# Fitting a minibinder to a DUF2283 protein

A surface that mixes nonpolar and charged side chains poses a chemical problem: a binder must cover the nonpolar groups while leaving the charges either water or a partner. The site on the DUF2283 domain-containing protein of Methanobrevibacter sp. TMH8 was such a surface, built from strands and loops.

Target sequence: MKPNKSIDIESMYDYHFDVFGIRVKDDYEYKESVELEEGIILDFDKNDVPVALEILDASKIFDVPDKQYLSNRGPVRMSICITDELISLEVEVKVVIHNSRDIKTMDSSAINNIHAPAMKKDLASV

Starting 76-residue minibinder: MDKKLEKIVKEVIEFMKKHYDFGLSKLLVEKFFKKILKENGFSDYEVYAIFDPETKKLYVKVENEDLSIEVEIKIN

Folding the sequences together gives this model.
């Protein structure tokens, strides 16, 4: 049995447009996207595996008082759970607000209309 | 063409070129571009995107009743 390898992620934040992005570090062949909720877009590869996430209005979604906290973010975690019925997502971003460490979280879900195979992944950045 | 519109289109294109490694899906491009246009007073524009997997190019069309702007963006 082959051991499962962790897929590391990386993140970006565009301060001007308030867009937060997450992707797996490995190269992938994009297939399609699902908008889980307005402005929350999950990307799948040709094997129906989630590989990237884009969040519009990210400062509002993560409820940070200033966009610079997302520019100066710490580690990011992403948890994805797909069942036959539902695609579910949780993202945690470590931030420092007023010299205090905090964890900002967003959750999103949508009906599994693309019939993505059931799976569960927990991914992290450095 | 409206100079404000032209500036916005250029800024969004530069965003896409800067962040192409983080996924420039058809859905993202259409939603993002239309959102930015709407926020800047250009709510009557539609955005259409087509990804050509052979050439790895994203074709974007931004249009209303009077004007059509077409942009080609290389990705990957």
């Amino acid at each position: 049995m082959k051991p499962n390898k962790s897929i590391d992620i990386e993140s970006m934040y565009d301060y001007h447009f308030d867009v937060f992005g997450i992707r797996v570090k490995d190269d992938y062949e994009y297939k399609e996207s699902v908008e889980l909720e307005e402005g929350i877009i999950l990307d799948f590869d040709k094997n129906d595996v989630p590989v990237a996430l884009e969040i519009l209005d990210a400062s509002k979604i993560f409820d940070v008082p200033d966009k610079q906290y997302l520019s100066n973010r710490g580690p990011v975690r992403m948890s994805i759970c797909i069942t036959d019925e539902l695609i579910s997502l949780e993202v945690e971003v470590k931030v420092v607000i007023h010299n205090s460490r905090d964890i900002k979280t967003m959750d999103s879900s949508a009906i599994n209309n693309i019939h993505a195979p059931a799976m569960k992944k927990d991914l992290a950045s450095v | 063409m409206d100079k404000k519109l032209e500036k916005i289109v250029k800024e969004v294109i530069e965003f896409m070129k800067k962040h192409y490694d983080f996924g420039l899906s058809k859905l993202l491009v259409e939603k993002f571009f239309k959102k930015i246009l709407k926020e800047n007073g250009f709510s009557d524009y539609e955005v259409y995107a087509i990804f050509d997997p052979e050439t790895k190019k994203l074709y974007v069309k931004v249009e209303n009743e009077d004007l059509s702007i077409e942009v080609e963006i290389k990705i990957n």

All structures and binding outcomes here were computed from models, and none was measured.

The binder initially met the target with two helices and the loop between them. The first helix lay against target Met12, Asp14, Phe17 and Val19, the loop reached target Arg23 and Ser33, and the second helix crossed target Ile41 and Leu56. Each round mutated the best design so far, called the baseline, and was compared with it.

## Round 1: Leu27 to Gln and Leu28 to Val

The interface after these mutations was predicted to be less stable. In the second helix, binder Leu27 had rested on target Ser33, Val34, Glu35 and Ile41, whereas Gln kept only Ser33. Binder Val28 still met target Ile41 and Glu54. Lost nonpolar packing was a plausible cause, although neither mutation was tested alone. Both were discarded.

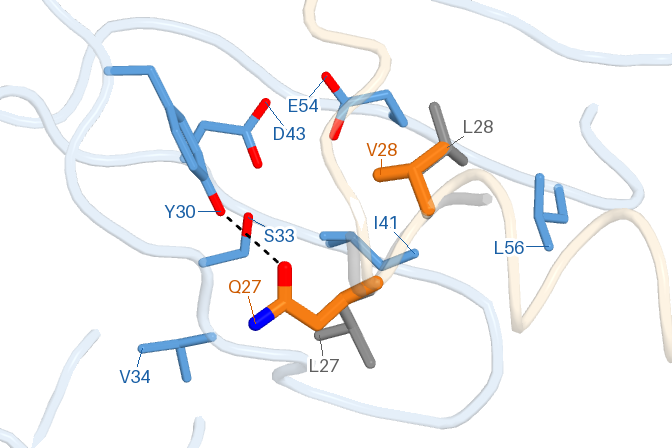
Leu27 to Gln and Leu28 to Val, with old side chains gray, new ones orange, and target residues including Ser33, Ile41 and Glu54 blue. Dashes in these pictures mark polar contacts in a single prediction; the text goes by what most predictions agree on, which may be fewer bonds.

## Round 2: Val12 to Ile and Leu28 to Glu

This variant was predicted to bind far less tightly than the baseline and was dropped. Binder Val12, in the first helix, had touched target Phe17, and binder Leu28 had touched target Ile41 and Glu54. The variant could not be placed reliably, so repulsion between the new Glu and target Glu54 remained a conjecture.

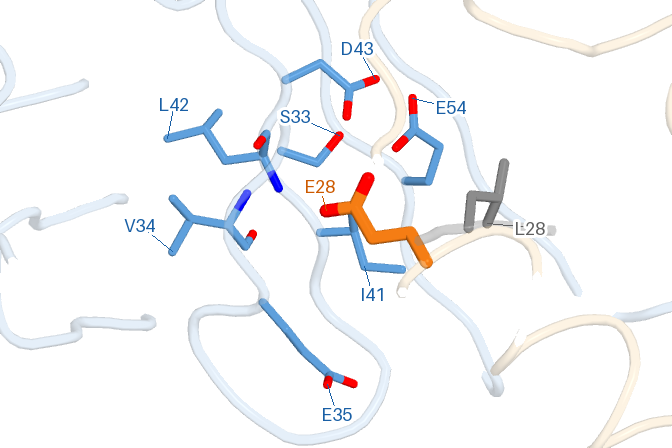
Leu28 to Glu, laid onto the earlier design's pose, near target Ile41, Asp43 and Glu54.

## Round 3: Phe22 to Tyr and Leu27 to Thr

Under these mutations, predicted binding was worse. Phe22, in the binder's loop, had lain across target Glu10, Ser11, Met12, Gly21, Ile22 and Arg23. Tyr lost target Gly21 and Ile22, while the shorter binder Thr27 lost target Val34 and Glu35. A new salt bridge from binder Lys18 to target Asp14 apparently did not compensate, and the baseline stood.

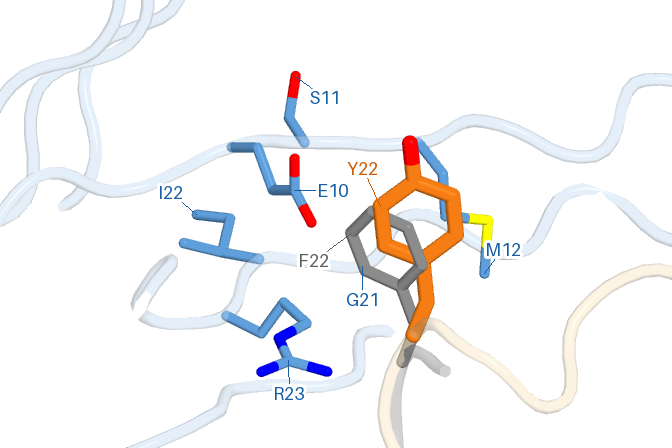
Phe22 to Tyr beside target Glu10 to Met12 and Gly21 to Arg23.

## Round 4: Phe22 to Tyr

With this mutation alone, the modelled interface was about as stable as before. Tyr lost contact with target Ile22 but formed a hydrogen bond to the backbone of target Ser11, perhaps an even trade. This suggested that the previous loss came from binder Thr27 or from the combination. Phe was retained.

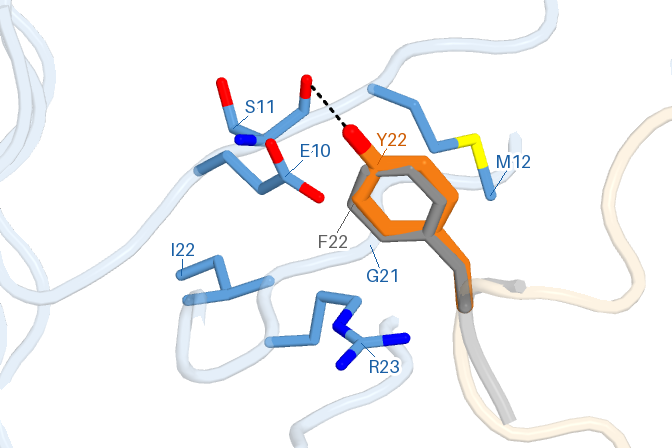
Phe22 to Tyr with target Ser11, Met12, Ile22 and Arg23.

## Round 5: Phe22 to His and Glu39 to Phe

The complex was predicted to hold together far less tightly. Binder His22 kept the contacts of Phe, and Phe39 in the second helix removed a like charge near target Asp57 without finding a lasting partner. The contacts did not explain the loss, although the greater polarity of His may have contributed. Neither mutation was kept.

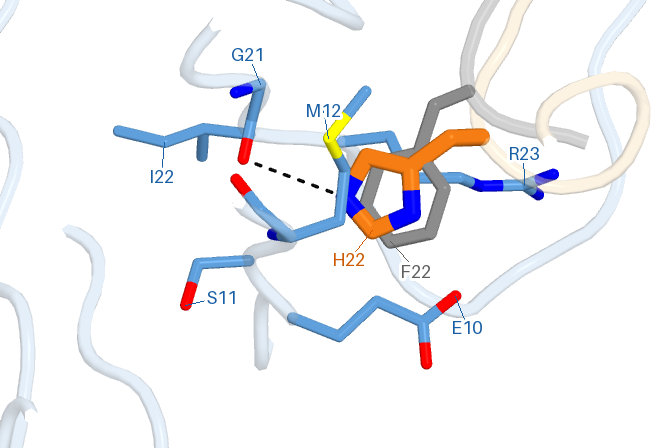
Phe22 to His against target Met12, Gly21, Ile22 and Arg23.

## Round 6: Leu28 to Lys

Under this mutation, predicted binding was better. Like Leu, Lys lay against target Ile41 and Glu54, but it also formed a salt bridge with target Asp43. Its hydrocarbon stem probably preserved the packing while its charged tip satisfied the acid. Although binder Leu27 lost touch with target Val34 and Glu35, the Lys28 variant became the baseline.

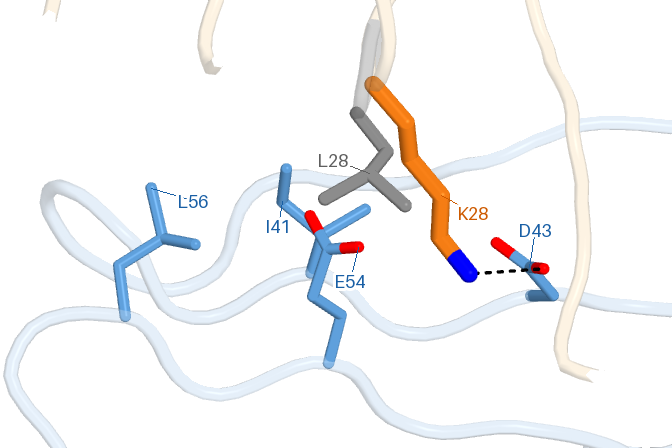
Leu28 to Lys among target Ile41, Asp43, Glu54 and Leu56.

## Round 7: Leu24 to Phe

The interface after this mutation was computed to be less stable. Neither side chain at this binder loop position made a persistent contact with the target, so the contacts offered no explanation. Leu was retained.

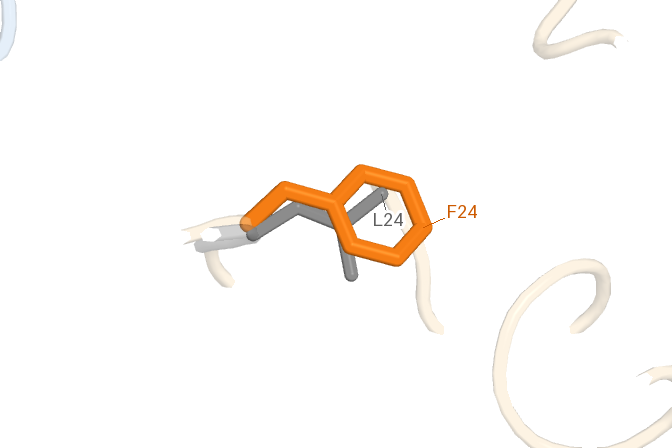
Leu24 to Phe, with no target residue near enough to be drawn.

## Round 8: Phe22 to Trp

The variant was expected to bind less tightly than the baseline. Trp covered the same target residues as Phe, but binder Lys31 lost its salt bridge with target Glu38. Accommodating the larger ring may have shifted the binder, at a cost elsewhere. Trp was rejected.

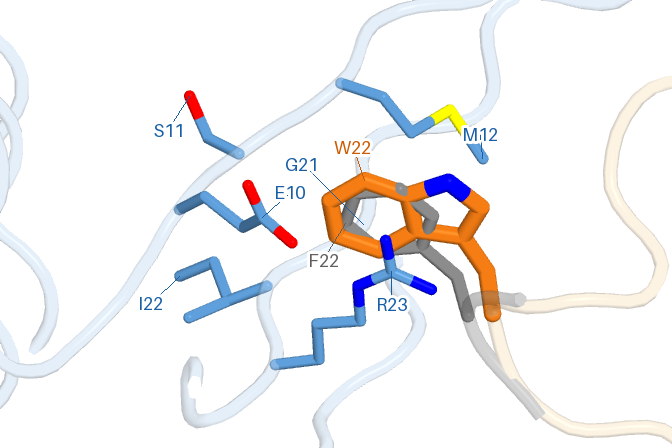
Phe22 to Trp over target Glu10 to Met12 and Gly21 to Arg23.

## Round 9: Phe22 to Trp and Phe32 to Leu

With this pair, predicted binding was far worse. Binder Trp22 again kept its neighbors, and binder Asp21 gained a salt bridge with target Arg23. In the second helix, Phe32 had pressed on target Phe17 and Val19, whereas Leu only grazed target Val19 and Leu56. Comparison with Trp alone suggested that Leu added a cost in this particular background. The baseline was unchanged.

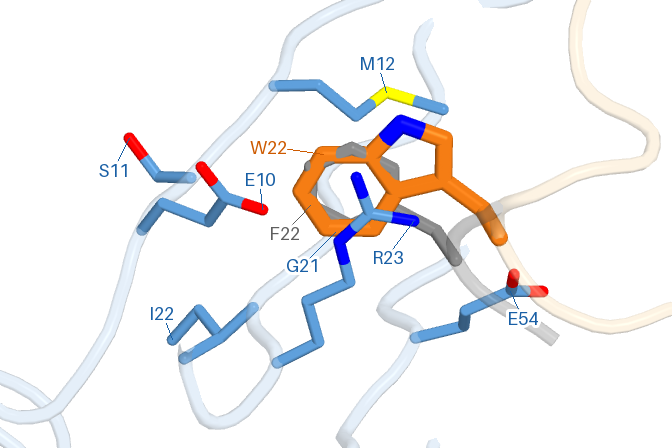
Phe22 to Trp near target Met12, Arg23 and Glu54.

## Round 10: His19 to Asn

The modelled interface after this mutation was far less stable. His19, in the binder's first helix, had touched target Met12 and Asp14 and formed a hydrogen bond with the latter. Asn kept only the Met12 contact, probably because it was too short to reach the carboxylate. His was retained.

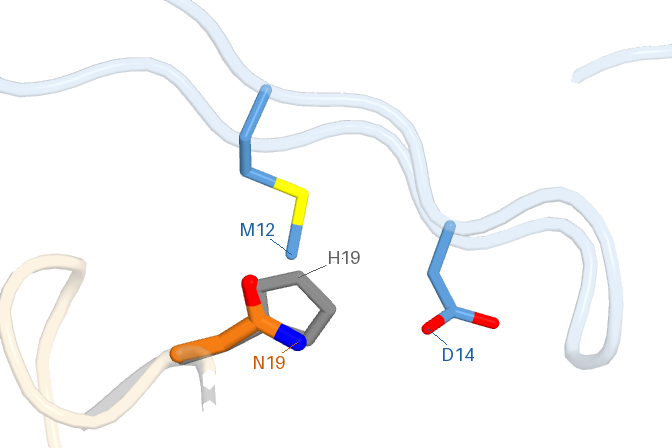
His19 to Asn beside target Met12 and Asp14.

## Round 11: Leu27 to Lys and Ile36 to Phe

This variant was predicted to bind far less tightly and was discarded. Binder Lys27 gave up target Ser33 and Ile41 and merely brushed Glu35. In the second helix, Phe36 met target Phe17 as Ile had, but binder Phe32 lost that contact. These losses apparently outweighed a new salt bridge from binder Lys28 to target Glu54 and packing of binder Lys31 against target Leu56.

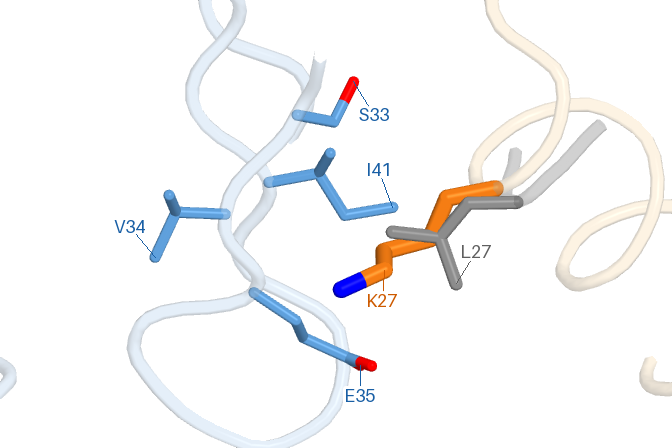
Leu27 to Lys near target Ser33, Val34, Glu35 and Ile41.

## Round 12: Lys31 to His

Under this mutation, computed binding was far worse. Lys31, in the binder's second helix, had formed salt bridges with target Glu35 and Glu38. His instead hydrogen bonded to target Glu35 and the Gly39 backbone and touched Gly39, Ile41 and Leu56, while binder Lys28 gained a bridge to target Glu54. A mostly neutral ring seemed a poor substitute for a positive charge, and Lys stayed.

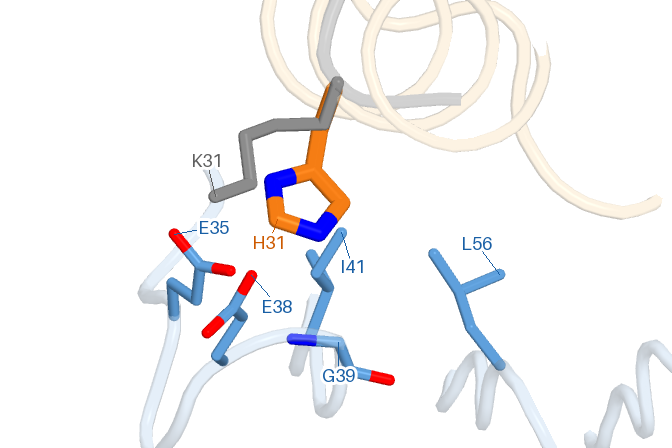
Lys31 to His among target Glu35, Glu38, Gly39, Ile41 and Leu56.

## Round 13: Glu11 to Tyr and Phe22 to Lys

The resulting interface was predicted to be far less stable. Tyr11, in the binder's first helix, rested on target Phe17, which Glu had only skimmed. Binder Lys22 left the aromatic ring's site for target Tyr28 and a salt bridge with target Asp27. Hydrogen bonds from binder His19 to target Asp14 and from the binder Asp21 backbone to target Arg23 disappeared. New contacts elsewhere, including binder Tyr20 with target Glu54, suggested a rearranged loop. Both mutations were dropped.

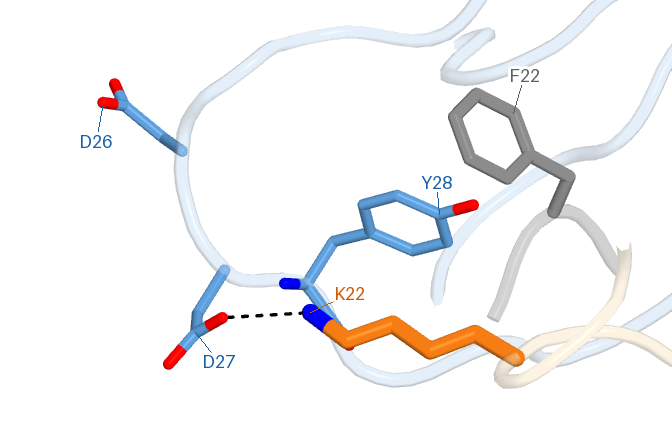
Phe22 to Lys, with the old binder laid onto the new pose, near target Asp26, Asp27 and Tyr28.

## Round 14: Phe22 to Ile and Ser25 to Asp

The complex was expected to be far less tightly bound. Binder Ile22 also moved to target Tyr28, and the same hydrogen bonds to target Asp14 and Arg23 were lost. Further along the loop, Asp25 hydrogen bonded to target Tyr30, where Ser had bonded to target Ser33. The loop again seemed displaced, and the baseline stood.

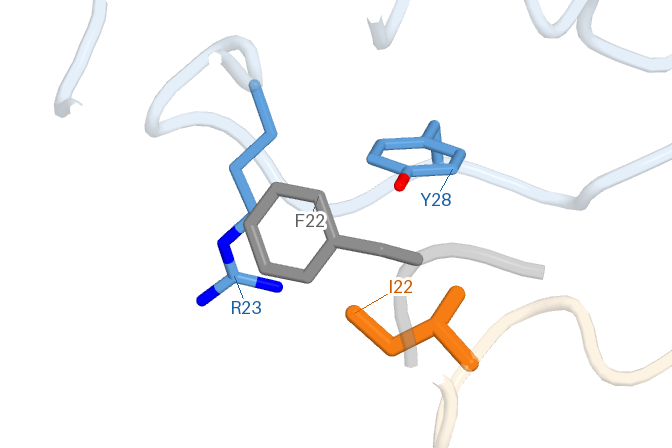
Phe22 to Ile, with the old binder laid onto the new pose, near target Arg23 and Tyr28.

## Round 15: Phe22 to Leu and Ile36 to Tyr

Under these mutations, predicted binding was far worse, and neither was kept. Binder Tyr36 still met target Phe17, but binder Leu22 abandoned the strands and scarcely reached target Tyr28. Binder Asp21 lost its backbone hydrogen bond, and binder His19 its packing against target Asp14. A flat ring appeared necessary to seat the loop, although every nonaromatic replacement had come with a second mutation.

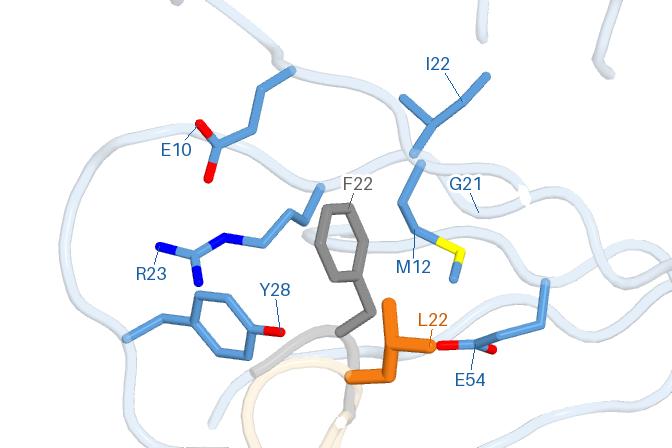
Phe22 to Leu with target Met12, Arg23 and Tyr28.

## Round 16: Glu11 to Ile and Glu39 to Ser

The interface after these mutations was computed to be far less stable. Binder Glu11 had lightly touched target His16 and Phe17, and binder Glu39 had sat near the like charge of target Asp57. No dependable binding geometry emerged, leaving the loss unexplained. Both glutamates were retained.

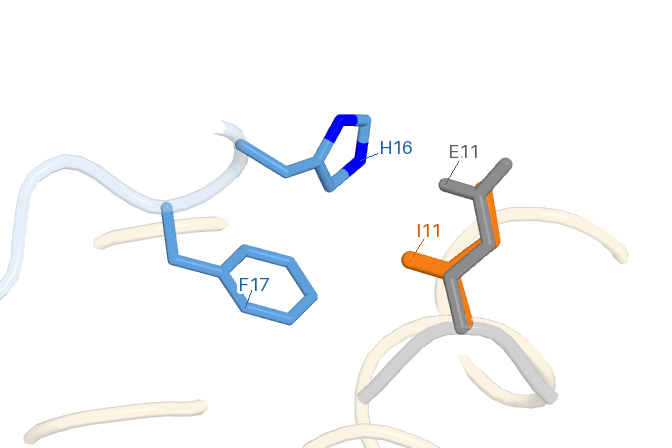
Glu11 to Ile near target His16 and Phe17.

## Round 17: Phe32 to Leu and Val62 to Leu

This variant was predicted to bind more tightly and became the baseline. Binder Leu32 again traded packing against target Phe17 and Val19 for glancing contact with Val19 and Leu56. Position 62, in the binder's second strand, had no lasting target contact before or after, while binder Phe15 gained target Met12.

Given the result with Leu32 in round 9, the larger Leu62 may have compensated for the smaller side chain within the binder. The contacts did not establish this, so the gain belonged to the pair.

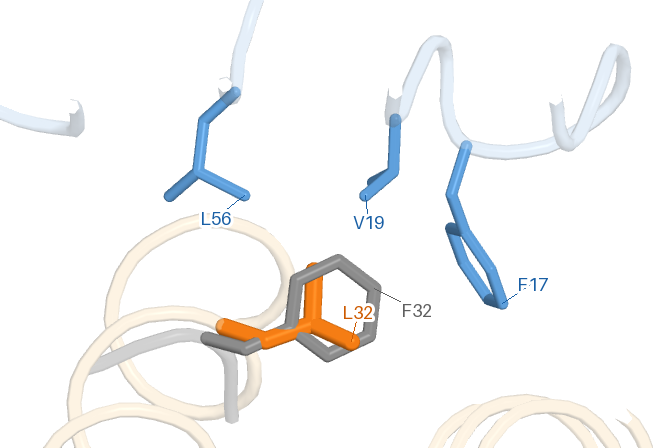
Phe32 to Leu beside target Phe17, Val19 and Leu56.

## Round 18: Leu24 to Phe and Lys31 to Glu

With these mutations, modelled binding was worse. Binder Phe24 gained only a faint contact with target Tyr30. Binder Glu31 still lay against target Glu35 and Ile41, but the salt bridges to Glu35 and Glu38 gave way to like charges. Repulsion probably contributed, although Phe24 had also been unfavorable alone. Both were discarded.

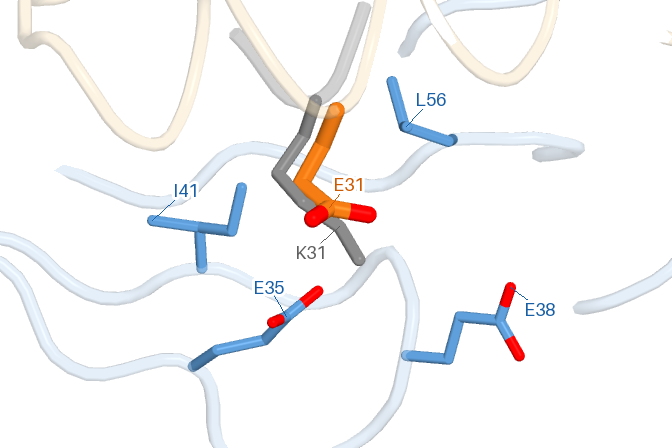
Lys31 to Glu among target Glu35, Glu38, Ile41 and Leu56.

## Round 19: Phe22 to Trp and Lys31 to Glu

The predicted interface after this pair was far less stable. Binder Trp22 kept the contacts of Phe, binder Glu31 again faced target Glu35 and Glu38, and binder Ser25 lost target Tyr30. Extra bulk and repulsion plausibly outweighed a new salt bridge from binder Asp21 to target Arg23. The baseline stood.

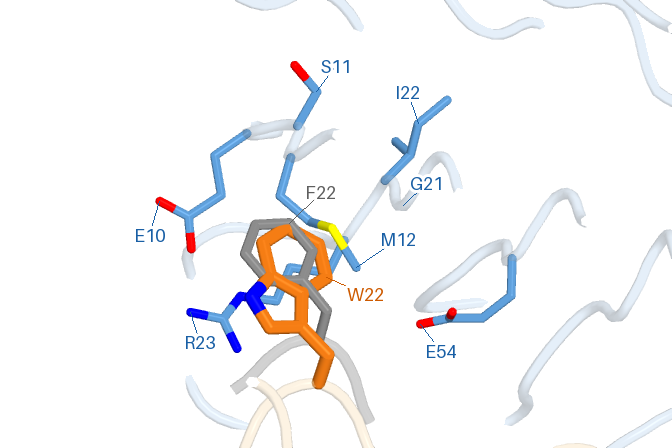
Phe22 to Trp with target Met12, Gly21, Arg23 and Glu54.

## The final design

The best design came from round 17 and carried Leu28 to Lys, Phe32 to Leu and Val62 to Leu. It was predicted to bind far better than the starting design, with a confidently modelled interface.

Final sequence: MDKKLEKIVKEVIEFMKKHYDFGLSKLKVEKLFKKILKENGFSDYEVYAIFDPETKKLYVKLENEDLSIEVEIKIN

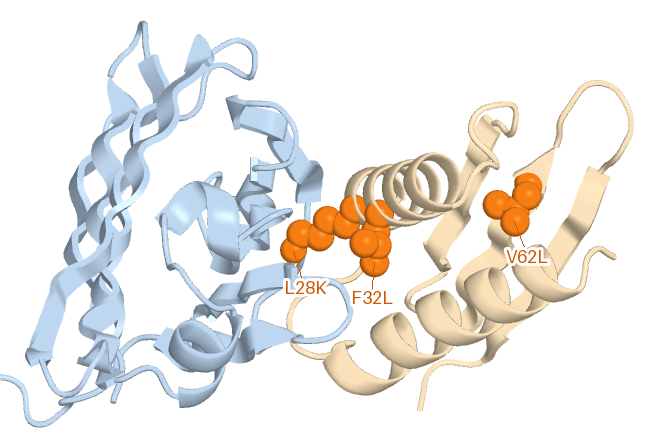
The final complex, with the target pale blue, the binder pale orange and the side chains changed from the start as orange spheres.

## What the target wanted from a binder

In the binder's loop, the predictions favored Phe22 lying across the target strands around Met12 and Gly21. Tyr served about equally well, Trp was less suitable, and His, Lys, Ile and Leu appeared only in much poorer double mutants. In the first helix, they favored His19 over Asn as a hydrogen bond partner for target Asp14. Binder Val12, Phe15 and Ile36 supplied nonpolar cover for target Phe17.

Along the second helix, they favored long, positive side chains facing the target's acids: Lys28 for target Asp43 and Lys31 for target Glu35 and Glu38. Binder Lys35, never varied, paired with target Asp57. Binder Leu27 covered target Ile41, and Leu32 was favored only together with Leu62.

The predictions argued against Glu at binder positions 28 and 31, polar replacements for Leu27, and replacing Glu11 or Glu39, though all of that evidence came from paired mutations. Single mutations argued directly against His at binder position 31 and Phe at position 24.